The target is a Streptomyces protein of the sortase (LPXTG-site transpeptidase) family: MSLRHLDRLRPGDRLVLATREATYTYVVDQVLPRTSARDGGVLKPVPRSDVRAGYGYRTAGYYLTLTTCTPAYTSTYRLVVWGKLRSTTPR

The starting binder is a 117-residue nanobody: DVQLVESGGGVVQPGGSLRLSCVASGYPIRYLPFGWYRQAPGKEREKVAHILLLGRTLYADSAKGRFTISRDESKNTVYLQMNSLRPEDTAAYYCRAFGVILSREYWGQGTLVTVSS

The site combines target strands carrying Y24, Y62 and L85 with loops carrying R20, E21 and P45. Numbering runs sequentially along each chain, not by an antibody scheme. All structures and binding effects here come from computation, not measurement. Each mutant is made from, and compared with, the best design so far, called the reference.

## Mutant 1: H50→R + L53→H

Does H50→R + L53→H give stronger binding than the starting design? No, predicted binding weakens.

In the binder's CDR2 loop, H50 rests against target E21, and L53 sits among target Y24, Y62 and L85. A polar histidine may suit that greasy patch poorly, but the mutant has no reliable pose, and either change could be responsible.

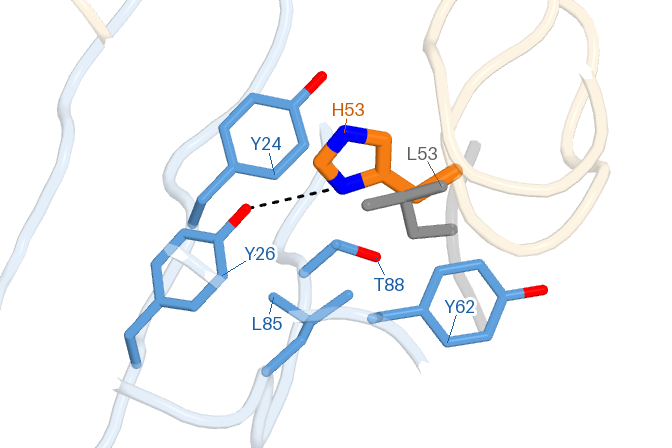
L53→H near target Y24, Y62 and L85, with the old side chain gray, the new one orange and target residues blue. Here and below, any dashes link polar atoms that lie close in one sampled model; the text follows the consensus of the predictions, so the two can differ.

## Mutant 2: R30→S + R56→M

If we swap in R30→S + R56→M, does the binder hold on any differently? Yes, it is predicted to lose hold.

R30, in CDR1, lies against target A60 and Y62. R56, in CDR2, hydrogen-bonds to the backbone of target T88 and touches P90. The new pose is uncertain, but serine has less reach and methionine's side chain cannot donate that bond.

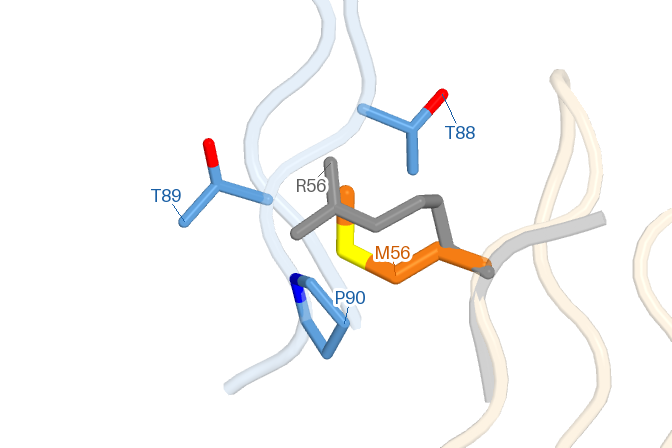
R56→M laid onto the reference pose, beside target T88, T89 and P90.

## Mutant 3: R56→Q

Is binding enhanced by R56→Q alone? No, computed binding is diminished.

Glutamine can donate hydrogen bonds, but it is shorter than arginine and uncharged. It may be less able to reach the backbone of target T88 while lying against P90, though no dependable pose confirms this.

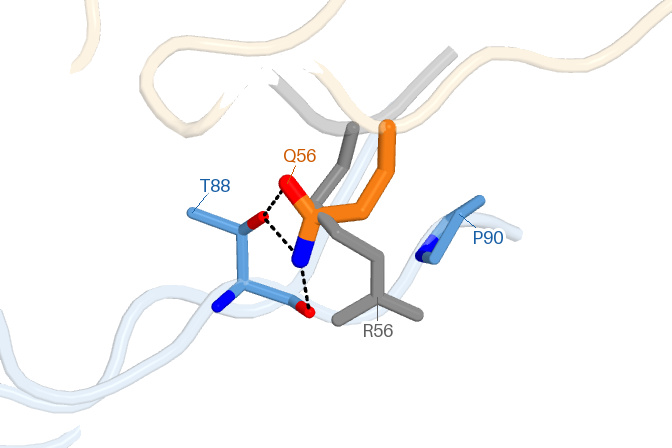
R56→Q beside target T88 and P90.

## Mutant 4: L52→I + L53→G

Does L52→I + L53→G bring stronger binding? No, modelled binding weakens.

Binder L52 contacts target A22, T88 and P90, and isoleucine branches closer to the backbone. Glycine removes the neighbouring side chain from target Y24, Y62 and L85 altogether. Lost hydrophobic packing is a plausible cause, although the mutant cannot be placed with confidence.

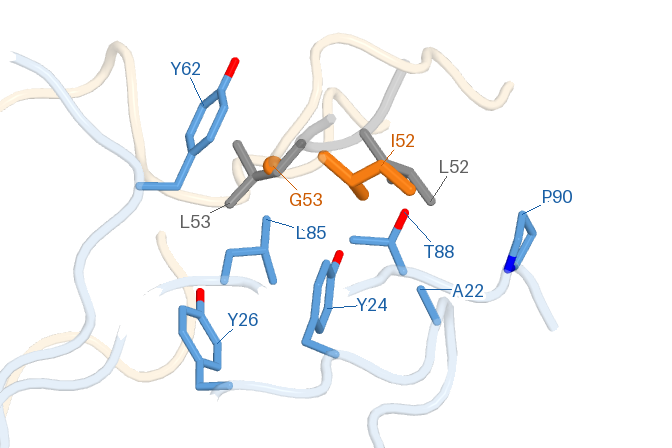
L52→I + L53→G among target A22, Y24, Y62, L85 and P90.

## Mutant 5: P33→A + F98→L

With P33→A + F98→L, does the binder's grip differ? Yes, it is predicted to hold on better, and this becomes the reference.

In CDR3, F98 lay against the charged target E21, whereas L98 meets target T19 and Y24, arguably better company for a nonpolar side chain. In CDR1, P33 only grazed target Y24, and A33 grazes Y24 and E21.

The pose shifts, bringing binder L52 against target E21. Binder R30 leaves target Y62, L54 leaves target S87, and R56 gives up its hydrogen bond. Neither change can take sole credit.

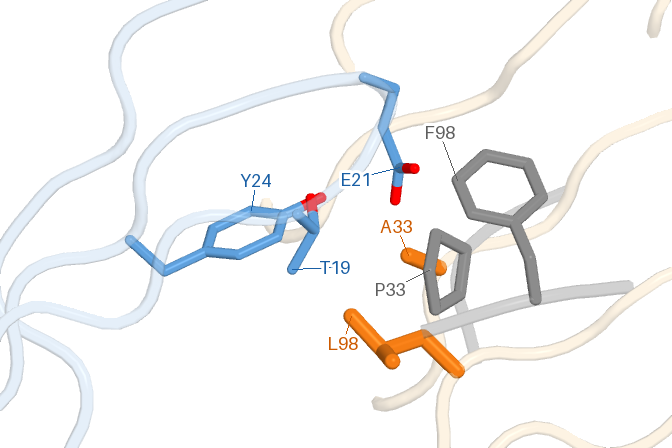
P33→A + F98→L near target T19, E21 and Y24.

## Mutant 6: P28→V + L54→N

Does P28→V + L54→N enhance binding? No, predicted binding is greatly diminished.

Binder P28 touches target A60, while L54 covers target Y62 and L85. Valine relaxes proline's constraint on CDR1, and asparagine brings a polar amide to a hydrophobic surface. Either could hurt, and there is no trustworthy pose to consult.

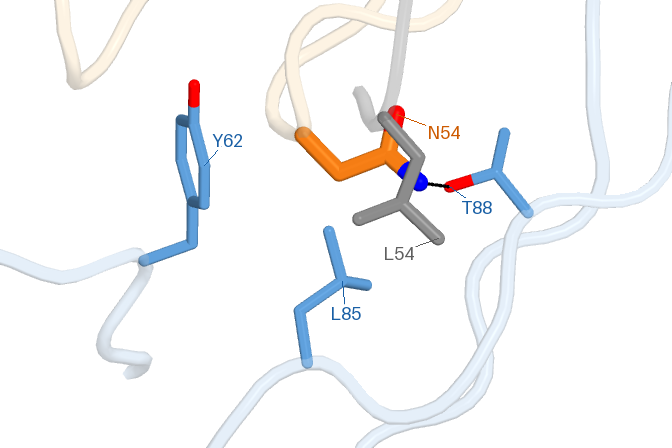
L54→N beside target Y62, L85 and T88.

## Mutant 7: Y27→I + E105→K

Does Y27→I + E105→K bind more strongly than the reference? No, computed binding weakens sharply.

Binder Y27 lies against target P45 and A60 and hydrogen-bonds to the backbone of P45 and G61, which isoleucine's side chain cannot do. Binder E105 forms a salt bridge with target R20, so lysine could turn attraction into repulsion. The resulting pose is unclear.

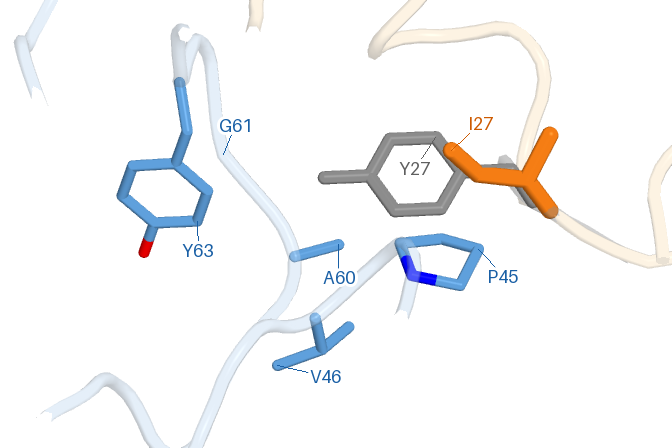
Y27→I laid onto the reference pose, near target P45, A60 and G61.

## Mutant 8: Y27→R + L98→F

If we introduce Y27→R + L98→F, does the hold change? Yes, the binder is expected to lose much of it.

Arginine replaces the ring beside target P45 with a flexible, charged chain. Restoring phenylalanine at binder position 98 removes the leucine that meets target T19 and Y24. Both contacts may suffer, but no convincing pose emerges.

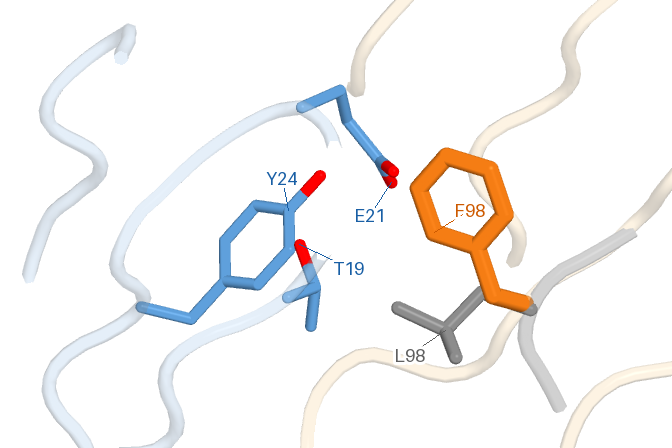
L98→F laid onto the reference pose, near target T19, E21 and Y24.

## Mutant 9: R56→Q in a new background

Is binding enhanced by R56→Q in the current reference? No, it is again predicted to diminish.

By now binder R56 only rests on target P90, so losing the bond to target T88 cannot be the reason. Arginine's length or charge may matter in both backgrounds, though this mutant's placement is also uncertain.

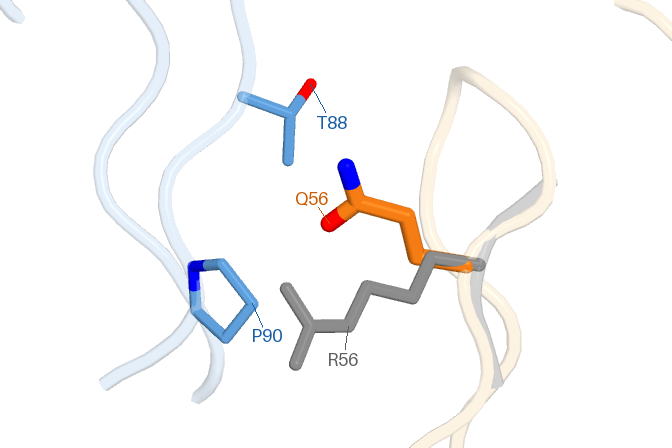
R56→Q near target T88 and P90.

## Mutant 10: L54→M + S103→D

Does L54→M + S103→D strengthen binding? No, modelled binding weakens.

Methionine offers target Y62 and L85 a more flexible partner than leucine. In CDR3, S103 just brushes target L17 and L64, and burying a charged aspartate beside those leucines would probably be costly. Without a reliable pose or separate changes, that remains an inference.

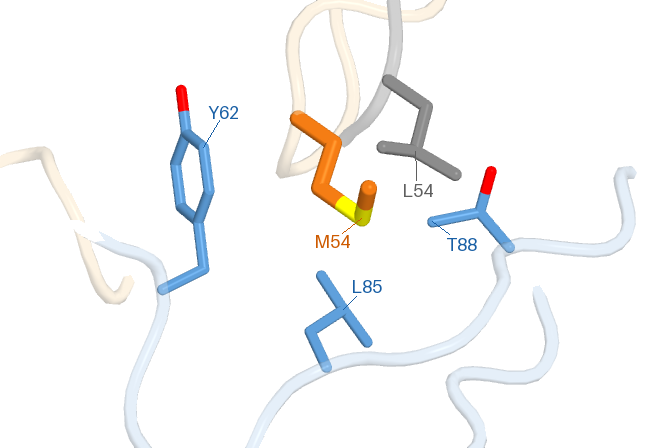
L54→M beside target Y62, L85 and T88.

## Mutant 11: S103→F

If we swap in S103→F, does the binder hold on differently? Yes, it is predicted to hold on far better, making this the new reference.

Where serine hardly reached the target, phenylalanine nestles against target L17, T19, Y24, Y26 and L64. The ring appears to fill a largely hydrophobic pocket, shielding its leucines and tyrosines from water. Binder P28 also picks up contact with target P45.

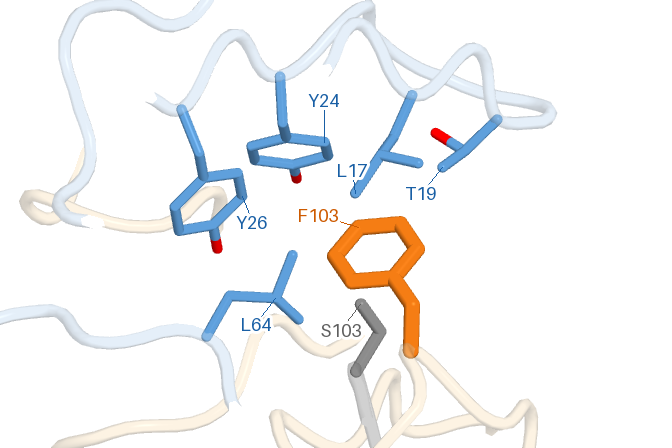
S103→F among target L17, T19, Y24, Y26 and L64.

## Mutant 12: R56→Q + G99→N

Is binding enhanced by R56→Q + G99→N? No, computed binding falls steeply.

Binder Q56 keeps target P90 and adds a hydrogen bond to T88, while binder L53 and L54 also gain contacts. Position 99, in CDR3, has no steady target contact before or after. However, binder Y27 and P28 leave target P45, and binder Y37 leaves target R20. These losses may outweigh the gains.

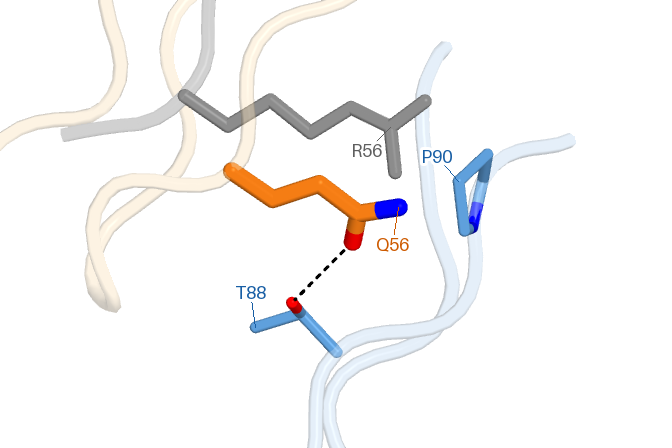
R56→Q with target T88 and P90.

## Mutant 13: G99→N

Does G99→N by itself bring stronger binding? No, predicted binding weakens.

Asparagine again finds no lasting target partner. The pose shifts and the same packing on target P45 and R20 disappears, despite gains such as a hydrogen bond from binder Y37 to target E21. Glycine may allow a CDR3 shape that seats the rest of the binder. The milder loss suggests R56→Q added to the previous one.

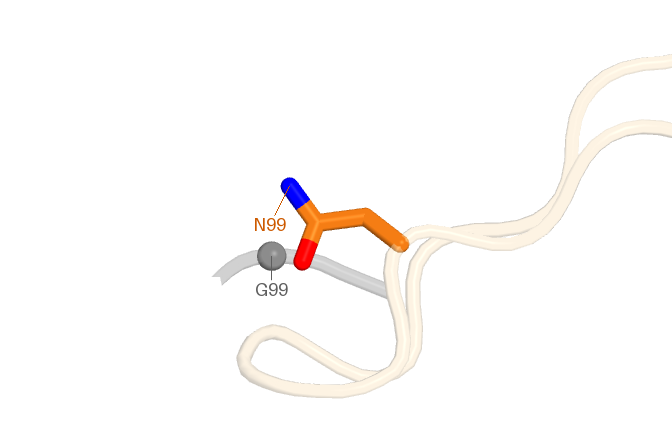
G99→N, with no target residue close enough to be drawn.

## Mutant 14: H50→K + E105→Y

With H50→K + E105→Y, is the grip any different? Yes, the modelled grip is far looser.

Binder K50 turns histidine's contact with target E21 into a salt bridge, but Y105 loses the bridge to target R20 and finds no steady replacement. As the pose shifts, binder Y27 gains contacts, while P28 and Y31 part from target P45, and Y37 from target R20. A new salt bridge apparently need not repay what is lost elsewhere.

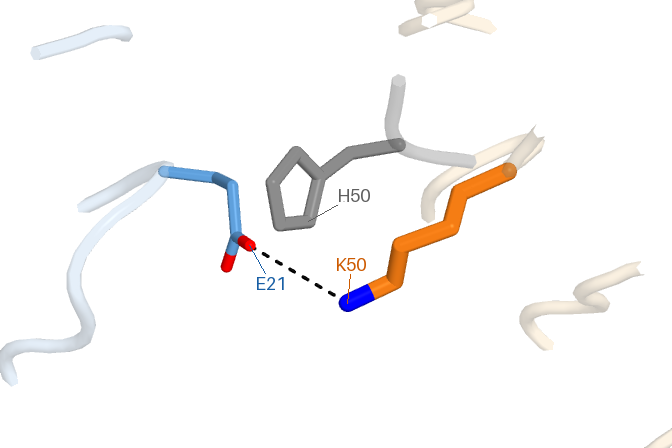
H50→K beside target E21.

## Mutant 15: Y27→F

Does Y27→F enhance binding? Yes, predicted binding is enhanced, and the change joins the reference.

At this stage binder Y27 rests on target P45 without its earlier hydrogen bonds. Phenylalanine keeps that ring contact and drops the hydroxyl, perhaps avoiding the cost of burying an unpartnered polar group. The binder's framework residue K47 also gains contact with target R20.

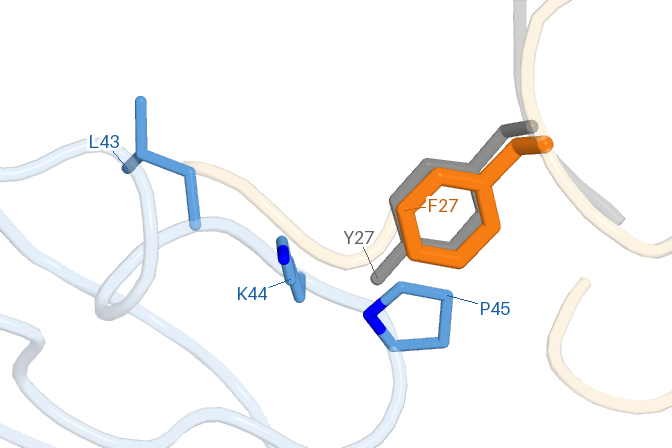
Y27→F near target L43, K44 and P45.

## Mutant 16: L98→Y

Does L98→Y bind more strongly than the reference? No, computed binding is much weaker.

Tyrosine keeps leucine's contact with target T19 but loses Y24. Binder Y37 and K47 also come away from target R20, and K47 from target E21. A ring may be too bulky here, which fits both earlier comparisons involving phenylalanine at this position.

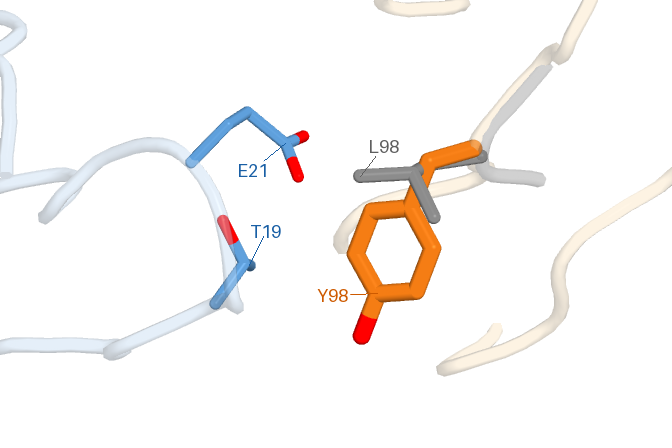
L98→Y near target T19 and E21, with the old binder laid onto the new pose.

## Mutant 17: L53→N + L54→V

If we swap in L53→N + L54→V, does the hold change? Yes, it is predicted to loosen greatly.

Together these binder leucines cover target Y24, Y62 and L85. Asparagine is polar and valine shorter, so the patch is probably less well buried, although no firm pose shows it.

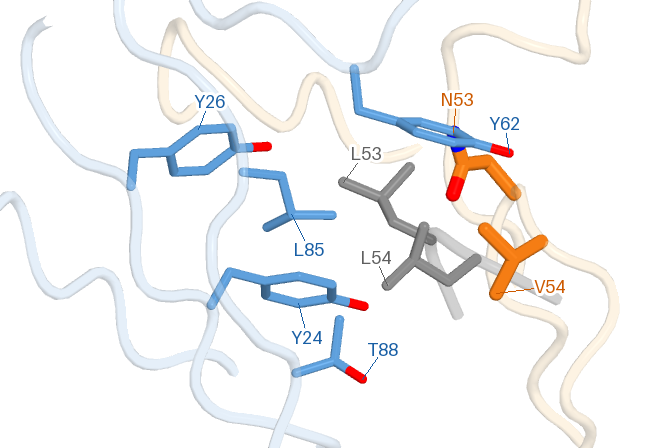
L53→N + L54→V laid onto the reference pose, near target Y24, Y62 and L85.

## Mutant 18: L102→V

Is binding enhanced by L102→V? No, modelled binding is greatly diminished.

This CDR3 residue keeps its backbone hydrogen bond with target T65, but valine no longer reaches target L3 and L66. Binder F103 also loses target Y26, and binder K47 slips off target R20 and E21. Reach seems to matter here as well as hydrophobicity.

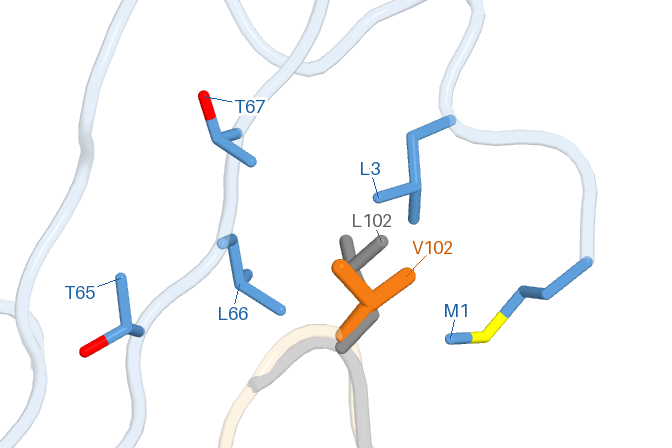
L102→V near target L3, T65 and L66.

## Mutant 19: L53→A

Does L53→A bring stronger binding? No, predicted binding drops sharply.

Alanine's methyl group is unlikely to span target Y24, Y62 and L85 as leucine does. The pose is unresolved, but this single change isolates the importance of binder L53, consistent with the paired mutants carrying histidine, glycine or asparagine there.

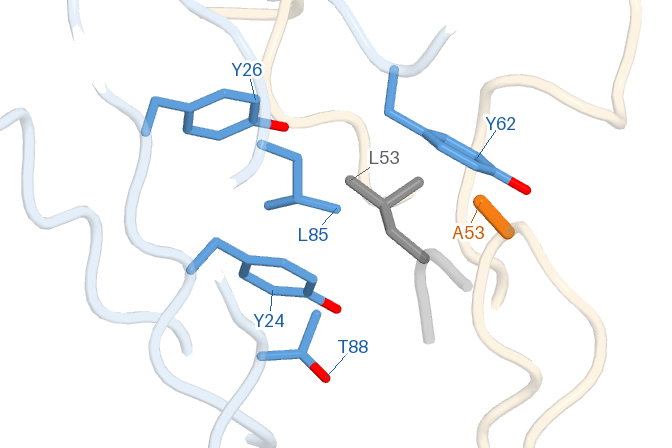
L53→A laid onto the reference pose, near target Y24, Y62 and L85.

## What this target wants

The best design is mutant 15, carrying Y27→F + P33→A + F98→L + S103→F. Its interface is confidently modelled, and it is predicted to bind far better than the starting design.

Its sequence is: DVQLVESGGGVVQPGGSLRLSCVASGFPIRYLAFGWYRQAPGKEREKVAHILLLGRTLYADSAKGRFTISRDESKNTVYLQMNSLRPEDTAAYYCRALGVILFREYWGQGTLVTVSS

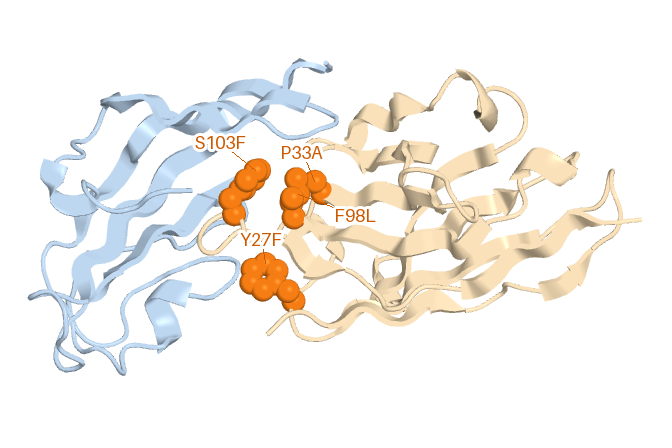
The final complex, with the target pale blue, the binder pale orange and the side chains that differ from the start as orange spheres.

The predictions favor a hydrophobic CDR3 with closely fitted side chains. That means phenylalanine at 103 for the pocket around target L17, Y26 and L64, leucine at 102 to reach target L3 and L66, and leucine rather than a ring at 98. Binder V100 and L102 add backbone hydrogen bonds to target T65, and glycine is preferred to asparagine at 99.

In CDR2, they favor leucines at 53 and 54 over target Y62 and L85, with firmer evidence for 53, and arginine at 56 beside target P90. In CDR1, phenylalanine at 27 suits target P45. The charged target R20 and E21 are met by binder Y37, K47, H50 and R96, the last forming a salt bridge with E21. Binder E105, which bridged to target R20 in earlier references, seems worth keeping, though it was never changed alone.

For predicted binding, avoid shortening the interface leucines, bringing polar or charged groups to the hydrophobic patches, and adding a hydrogen bond or salt bridge at the expense of packing elsewhere.